Q: What is the target?

A: Translation initiation factor IF-3 from Pseudomonadota, possibly just one domain. The site is mostly helical, with adjoining loops. All structures and binding effects here are computed predictions, not laboratory measurements.

Q: The target sequence is: MPNAEPPVCKIIDLGKLKYQSRKKASETRRKQKTFEVKEIKIRPNIDTHDYTVKMRAVARFLDEGDKVRITLRFRGREMAHQDLGMKLLEHVKRDSANIAKIESEPKLEGRQMMMILAPR

The starting antibody Fv is: VH: QVQLVESGGGVVQPGRSLRLSCAASGFTFSDYAMHWVRQTPDRGLEWVAIIYNNGNLKFYADSVKGRFTISRDNYKNTLYLQMNSLRAEDTAVYFCARAMAVRGSDMLMEYWGQGTLVTVSS VL: DIQMTQSPSTLSASVGDRVTITCRASQSVSNYLAWYQQKPGKAPKLLIYKASNLHTGVPSRFSGSGSGTEFTLTISGLQPDDFVTYYCLQAYDTATFGQGTKVEIK

Backbone model:
Amino acid sequence: MPNAEPPVCKIIDLGKLKYQSRKKASETRRKQKTFEVKEIKIRPNIDTHDYTVKMRAVARFLDEGDKVRITLRFRGREMAHQDLGMKLLEHVKRDSANIAKIESEPKLEGRQMMMILAPR
Amino acid sequence: QVQLVESGGGVVQPGRSLRLSCAASGFTFSDYAMHWVRQTPDRGLEWVAIIYNNGNLKFYADSVKGRFTISRDNYKNTLYLQMNSLRAEDTAVYFCARAMAVRGSDMLMEYWGQGTLVTVSS
Amino acid sequence: DIQMTQSPSTLSASVGDRVTITCRASQSVSNYLAWYQQKPGKAPKLLIYKASNLHTGVPSRFSGSGSGTEFTLTISGLQPDDFVTYYCLQAYDTATFGQGTKVEIK
């Protein structure tokens, strides 16, 4: 941080003012949450109730400043529903548009699809 | 300077519908999630619903899911609550409230209107 | 669904007293707990957010503590305006209010 205090009467108080400012900033840094990537797992055939629960968690994480990785894994016969999985992740993208920006677009990798949302 | 003014309350019969409005001023309406909260002397305060900034994301209390719809018009700076299939237990003073903008606080109601009374009775 | 239980329901005290109101959650809400004050005929006013942070303009005689499932609001040196009703709110999973505590003048 630049040391921009004026030279005259504020010099007497400079050490105290800088100490108080640095102490407050240090305490804020120690309490400051490190931004994380939280994972939310969903299935292609998620019902409305569970979708609502997952989206409340998404909203909470984004509000706290975290990124959210949404992972959709296909199990067994669910692999025949890749288009359903993509439509579901596009729905998530649309629902979260006002609280998130897309860091990673929905994409299929092996037996899972994923996307990453970041706070706006 | 923040002002929220509810309107549209009244007396209705069970099974009927009512639409509440909340006019917002003194802040940039589209920057905030908005809530409805209701209150009765017997049951106290009950959170009803939240709607996020552009209106696409909404959550409801279990007691009103499927019957109530929260919506907003960011051009008119107005929040709405459409209440269908009203029941006697929906009788309450309904407040609109602005969410707090601090990180991790979207479910916190920072500023409130003065409320509008809805009475559901035969 | 997270249940919030306040105690006591009613509290009698005198100006200058120190009082404590407790709020218990049926499951952990971390620090997502707020306290509201409500005067008769008025909307609630936010006092404390995230368990212990004073909202802007709230006098320092109000303080909050706790985490997880048990939380307290403490009012040190009750003033005449403080003889009103107080509610806690969990804000972890949607929102749930406690049933309220009325502080009455003795």

How do they meet?

A: Numbering is sequential along each chain; H: and L: mark the binder's heavy and light chains, and target residues have no prefix. CDR-H2 covers Thr52, Met55, Arg56, Arg94, Asn98 and Ile99. CDR-H3 meets Phe35 and Asp63, and the light chain reaches Arg56, Arg60 and Glu64.

Q: H:Asn56 hydrogen-bonds to Arg94's backbone. With tryptophan in its place, does the binder hold on any differently?

A: Yes, it is predicted to lose hold, so the start remains the incumbent, our best so far. No reliable pose emerges; the indole may be too bulky here.

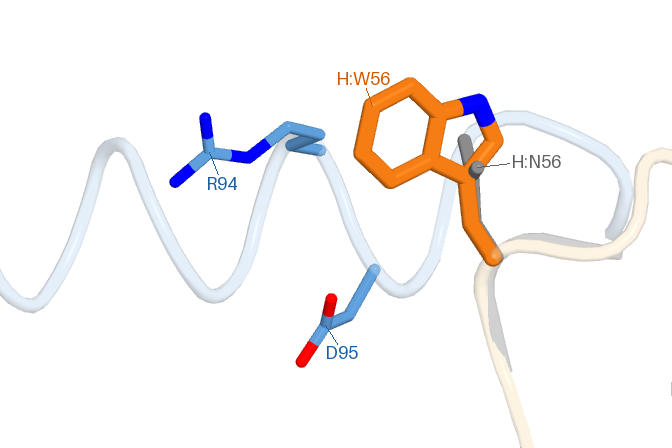
Tryptophan (orange) in place of H:Asn56 (gray), with target residues Arg94 and Asp95 (blue). The close-ups each come from a single predicted structure, whose polar contacts are dashed; the discussion ignores those that don't recur across predictions.

Q: H:Asn53 and H:Asn54 rest against Asn98, while H:Ala101 makes no lasting contact. How do aspartate, lysine and lysine in their respective places affect affinity?

A: Predicted affinity increases, making this the incumbent. H:Asp53 only grazes Asn98, but H:Lys54 and H:Gly55 form backbone hydrogen bonds to it, and H:Tyr52 settles against it. That probably outweighs placing H:Lys54 near positive Arg120, though no single mutation can be credited.

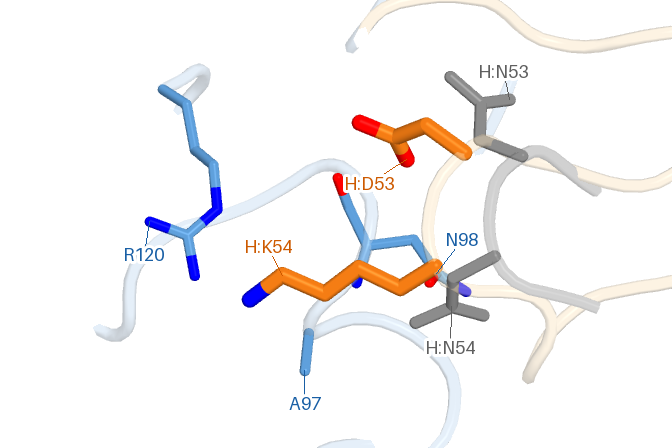
Lysine and aspartate in place of H:Asn54 and H:Asn53, with Ala97, Asn98 and Arg120.

Q: H:Asn56 now just brushes Arg94, Asp95 and Asn98. Is methionine in its place better, worse or equivalent?

A: About equivalent in the predictions, so it is not kept. Methionine lies against Arg94, apparently adding little.

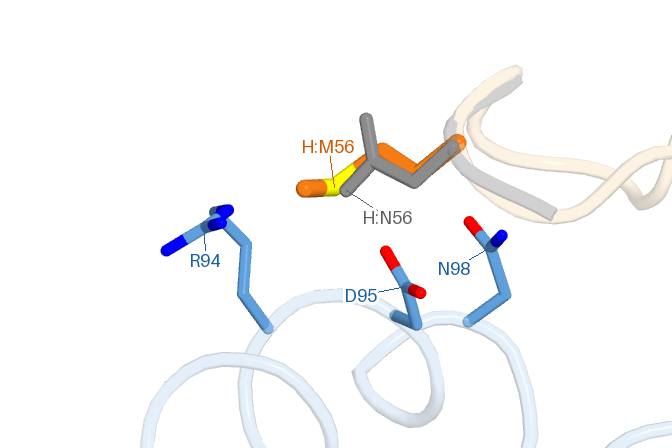
Methionine in place of H:Asn56, with Arg94, Asp95 and Asn98.

Q: L:Ala91 grazes Arg56, and L:Tyr92's backbone bonds to Arg60. Predict engagement with threonine and asparagine in their respective places.

A: Probably stronger, and both carry forward. L:Asn92 keeps the backbone bond, L:Thr91 has no stable contact, and L:Asp93 gains a backbone bond to Arg56. The benefit may come indirectly, through loop shape.

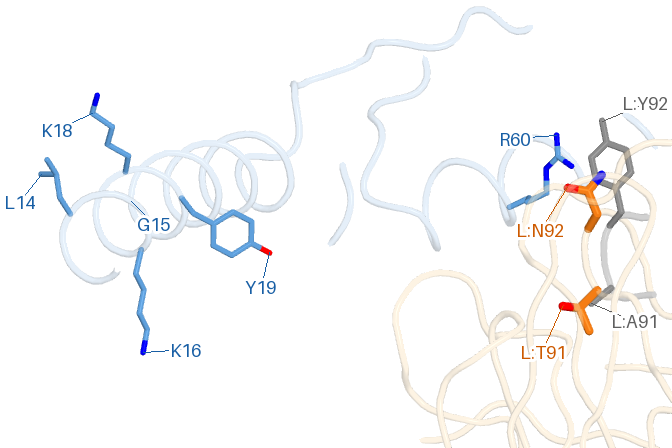
Threonine and asparagine in place of L:Ala91 and L:Tyr92, with Lys18, Tyr19 and Arg60.

Q: L:Thr94 now lacks a steady contact. Is proline in its place neutral?

A: Yes, about neutral as modelled, and the incumbent stays. Proline also lacks steady contact. Arg56 gains a salt bridge to L:Asp93 but loses its bonds to H:Asp106 and H:Tyr52, perhaps an even trade.

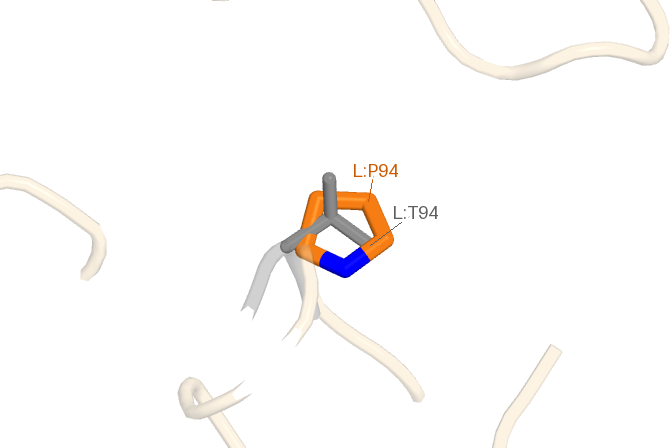
Proline in place of L:Thr94.

Q: H:Leu57 touches Met55 and Ile99; the backbones of H:Gly104 and L:Asp93 bond to Asp63 and Arg56. Do serine, valine and glutamate in their respective places impair binding or help it?

A: Predicted binding is severely impaired, with no dependable pose. Serine may forfeit hydrophobic packing, and valine may distort a backbone suited to glycine.

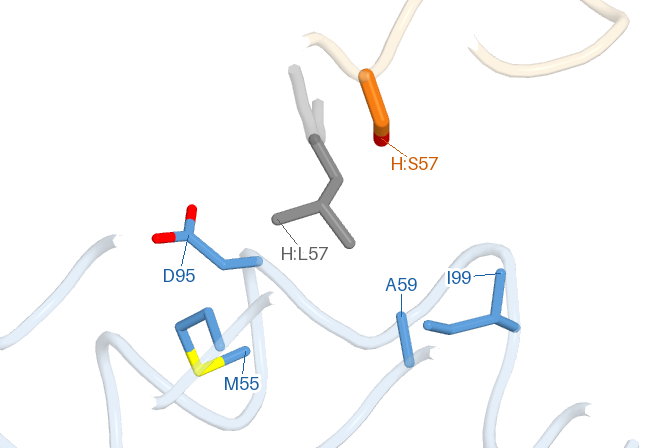
Serine in place of H:Leu57, with Met55, Ala59, Asp95 and Ile99.

Q: H:Tyr52 bonds to Arg56 and touches Ile99, L:Tyr32 bonds to Glu64, and L:Asn92's backbone to Arg60. With phenylalanine in place of both tyrosines and aspartate in place of L:Asn92, does the hold change?

A: Yes, the computed hold is far weaker. The pose is uncertain, but removing both hydroxyls plausibly costs their hydrogen bonds.

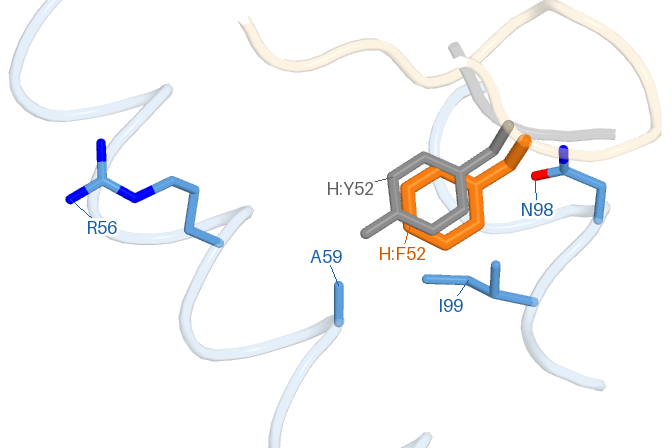
Phenylalanine in place of H:Tyr52, with Arg56, Asn98 and Ile99.

Q: H:Arg103 bonds to Glu64's backbone; H:Asp106 pairs with Arg56 and contacts Asp63. Evaluate affinity with histidine and lysine in their respective places, plus arginine in place of H:Tyr52, another Arg56 partner.

A: Predicted affinity drops sharply, leaving no trustworthy pose. H:Arg52 might repel Arg56, but this variant cannot separate the mutations.

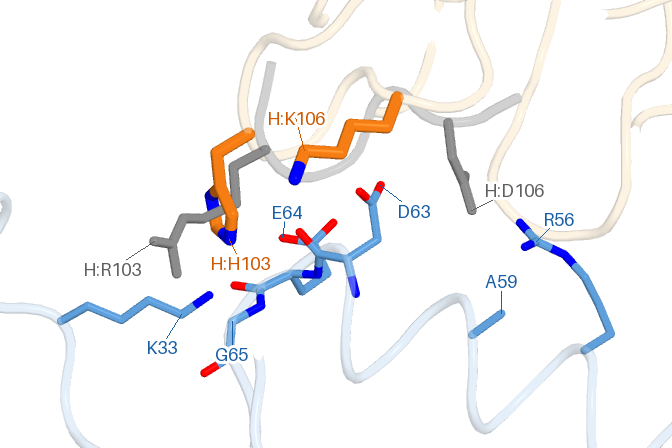
Histidine and lysine in place of H:Arg103 and H:Asp106, overlaid on the incumbent's pose with Lys33, Arg56, Asp63 and Glu64.

Q: Take aspartate and tryptophan in place of those Arg56 partners, H:Tyr52 and H:Asp106, with histidine in place of H:Gly55, which skims Asn98. Better, worse or equivalent?

A: A far worse predicted binder. The pose shifts: H:Asp52 bonds to Asn98, H:His55 skims it, and H:Trp106 lies against Ala59 and Asp63. These contacts seemingly cannot replace those lost at Arg56 and Ile99.

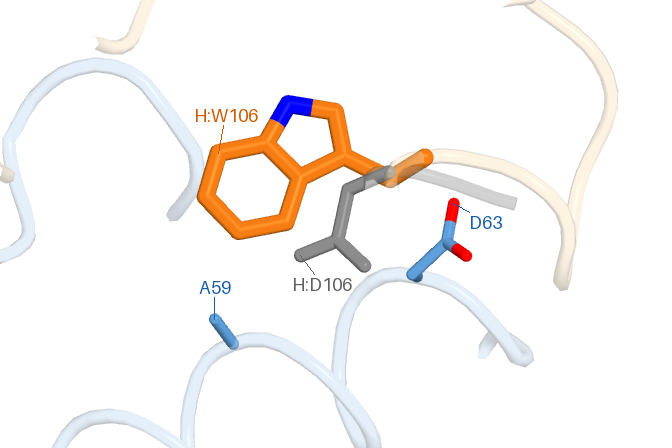
Tryptophan in place of H:Asp106, with Ala59 and Asp63, the incumbent overlaid on the new pose.

Q: H:Lys54 touches Asn98, H:Met107 touches Arg56, and L:Thr91 has no steady partner. Predict engagement with aspartate, glutamine and alanine in their respective places.

A: Probably much weaker. Without a credible pose, contacts cannot explain why.

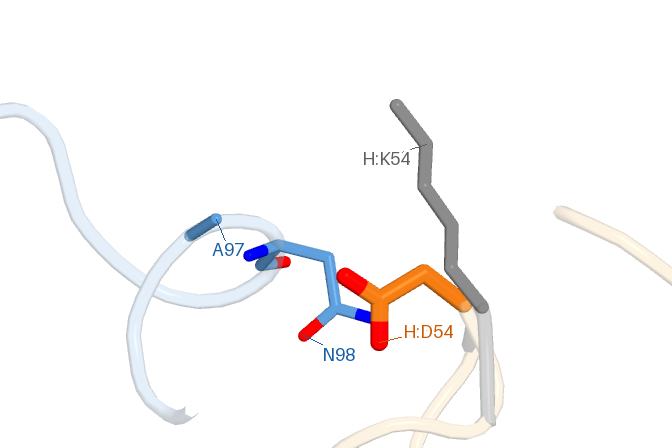
Aspartate in place of H:Lys54, overlaid on the incumbent's pose with Ala97 and Asn98.

Q: H:Tyr52, H:Leu57 and H:Phe59 together cover Thr52, Met55, Arg56 and Ile99. Are aspartate, valine and leucine in their respective places neutral?

A: No, together they are predicted to be highly detrimental. No clear pose forms; the smaller side chains probably leave this partly hydrophobic patch poorly covered.

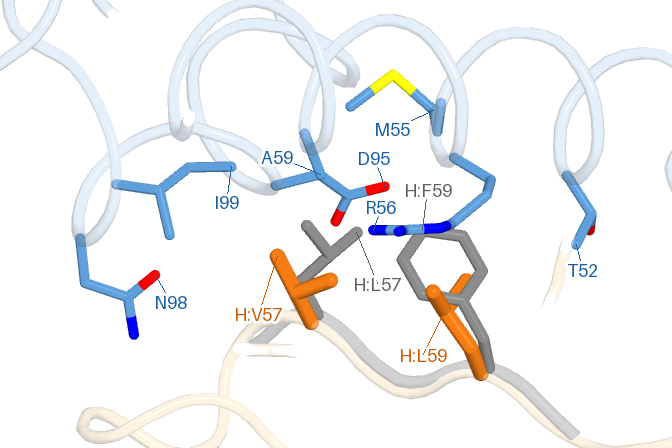
Valine and leucine in place of H:Leu57 and H:Phe59, overlaid on the incumbent's pose with Thr52, Met55, Arg56 and Ile99.

Q: Take aspartate in place of H:Lys54, against Asn98, and leucine in place of H:Asp106, against Arg56 and Asp63. Is binding impaired, intact or improved?

A: Greatly impaired, as modelled. H:Asp54 bonds to Asn98 and H:Leu106 still holds Asp63, but the Arg56 salt bridge goes. Lost contacts from H:Tyr52 to Arg56, H:Leu57 to Ile99 and H:Arg103 to Glu64 may add to the cost.

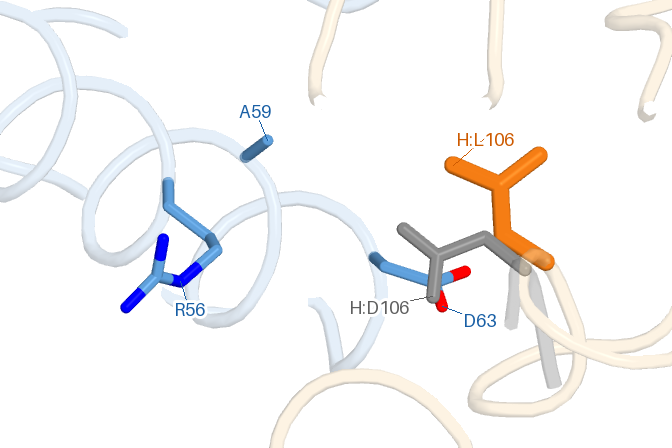
Leucine in place of H:Asp106, with Arg56, Ala59 and Asp63.

Q: H:Tyr52 contacts Arg56 and Ile99; H:Gly104 and H:Ser105 bond to Asp63 through their backbones. With glycine, valine and glutamate in their respective places, does the hold change?

A: Yes, the expected hold is much weaker, and the pose is unresolved. Glycine removes the aromatic ring, valine may strain the loop, and glutamate may repel Asp63.

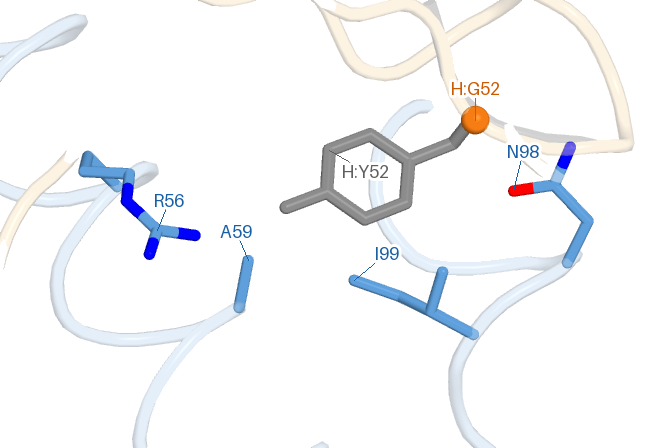
Glycine in place of H:Tyr52, with Arg56, Asn98 and Ile99.

Q: H:Gly55 and H:Asn56 brush Asn98, while H:Phe59 covers Thr52, Met55 and Arg56. Evaluate affinity with lysine, serine and tyrosine in their respective places.

A: Computed affinity falls steeply, with no reliable pose. Perhaps the turn needs glycine, or the added tyrosine hydroxyl fits poorly.

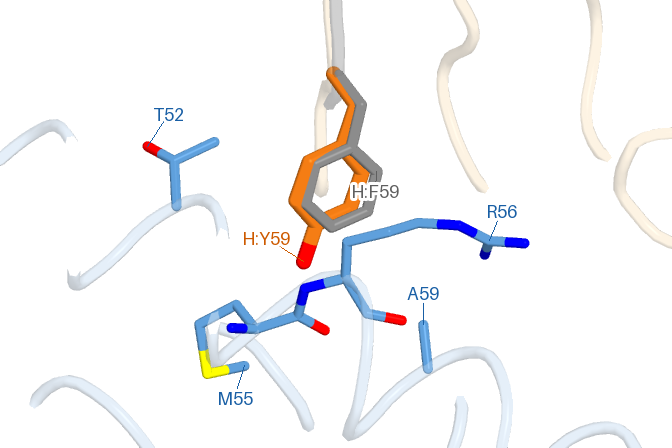
Tyrosine in place of H:Phe59, with Thr52, Met55 and Arg56.

Q: H:Asp106 pairs with Arg56 but presses against negative Asp63. Is lysine in its place, alone, better, worse or equivalent?

A: A better predicted binder, and the new incumbent. Lysine keeps the backbone bond and packing at Asp63, while L:Asp93 takes over the Arg56 salt bridge. Relieving repulsion probably helps. Lysine, tryptophan and leucine also removed that charge in losing variants, so their companion mutations may have been responsible, though the hydrophobic pair may also fit less well.

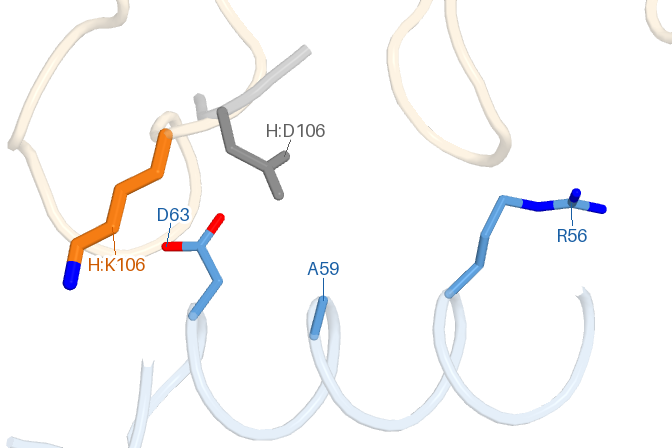
Lysine in place of H:Asp106, with Arg56, Ala59 and Asp63.

Q: H:Asn56 grazes Arg94, Asp95 and Asn98, L:Asn92 bonds to Arg60, and L:Thr94 now touches Arg56. Predict engagement with methionine, tyrosine and proline in their respective places.

A: Probably stronger, and all three carry forward. H:Met56 rests on Ala97 and Asn98; its backbone bonds to Asn98, as does H:Asp53. L:Tyr92 lies against Arg60, keeping the backbone bond, and L:Pro94 touches Arg56. Methionine and proline were each neutral earlier, so the gain may depend on context.

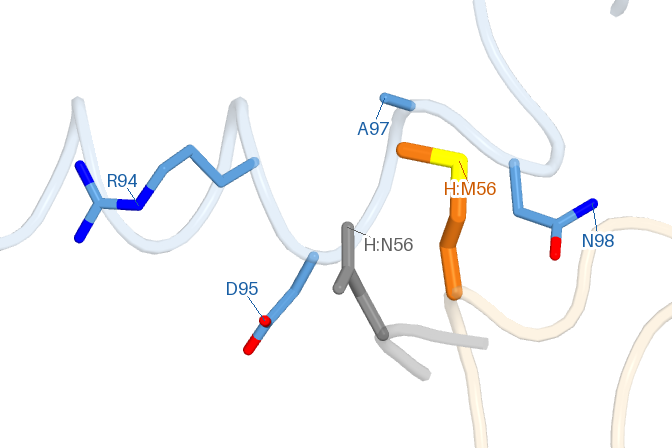
Methionine in place of H:Asn56, with Arg94, Ala97 and Asn98.

Q: H:Lys54 holds Asn98, and L:Pro94 touches Arg56. Is restoring asparagine and threonine in their respective places neutral?

A: No, it is predicted to be detrimental, so the incumbent stays. H:Asn54 adds a hydrogen bond to Asn98 and L:Thr94 still touches Arg56, but H:Asp53, H:Gly55 and H:Met56 lose their Asn98 bonds. The wider network probably matters more.

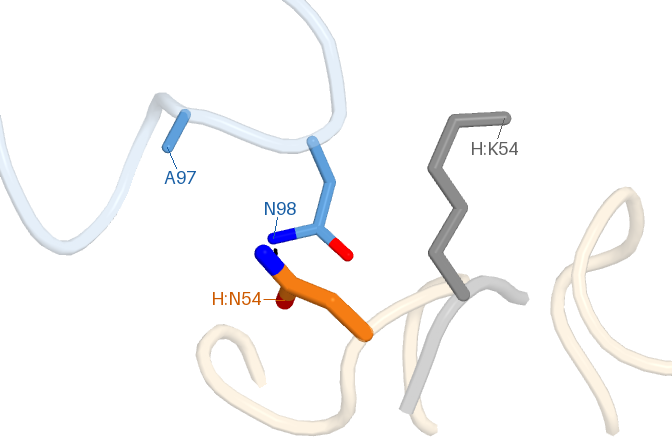
Asparagine in place of H:Lys54, with Ala97 and Asn98.

Q: Which design is best overall?

A: The incumbent, predicted to bind far better than the start. It carries H:Asp53, H:Lys54, H:Met56, H:Lys101, H:Lys106, L:Thr91 and L:Pro94, with L:Tyr92 restored.

Its sequence is: VH: QVQLVESGGGVVQPGRSLRLSCAASGFTFSDYAMHWVRQTPDRGLEWVAIIYDKGMLKFYADSVKGRFTISRDNYKNTLYLQMNSLRAEDTAVYFCARAMKVRGSKMLMEYWGQGTLVTVSS VL: DIQMTQSPSTLSASVGDRVTITCRASQSVSNYLAWYQQKPGKAPKLLIYKASNLHTGVPSRFSGSGSGTEFTLTISGLQPDDFVTYYCLQTYDPATFGQGTKVEIK

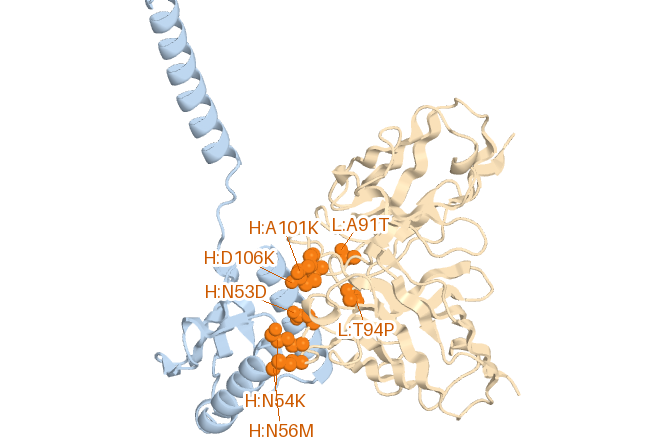
The final complex, target pale blue and binder pale orange, with side chains that differ from the start as orange spheres.

Q: What does this target want from a binder?

A: The predictions favor a CDR-H2 turn, H:Asp53 through H:Met56, that hydrogen-bonds to Asn98 largely through its backbone. Beside it, aromatic and hydrophobic side chains at H:Tyr52, H:Leu57 and H:Phe59 cover Ile99 and Met55. Asp63 is held by the backbone of H:Gly104 through H:Lys106, with lysine preferred over aspartate at the latter. In the light chain, complementary charges pair L:Asp93 with Arg56 and L:Lys50 with Glu64, while L:Tyr32 and L:Tyr92 supply packing and hydrogen bonds around Arg60 and Glu64.

The predictions disfavor tryptophan in place of H:Asn56. They also argue against shrinking the hydrophobic cluster, replacing H:Tyr52, H:Gly55 or H:Gly104, and putting aspartate in place of H:Lys54, though those warnings rest on combined mutations.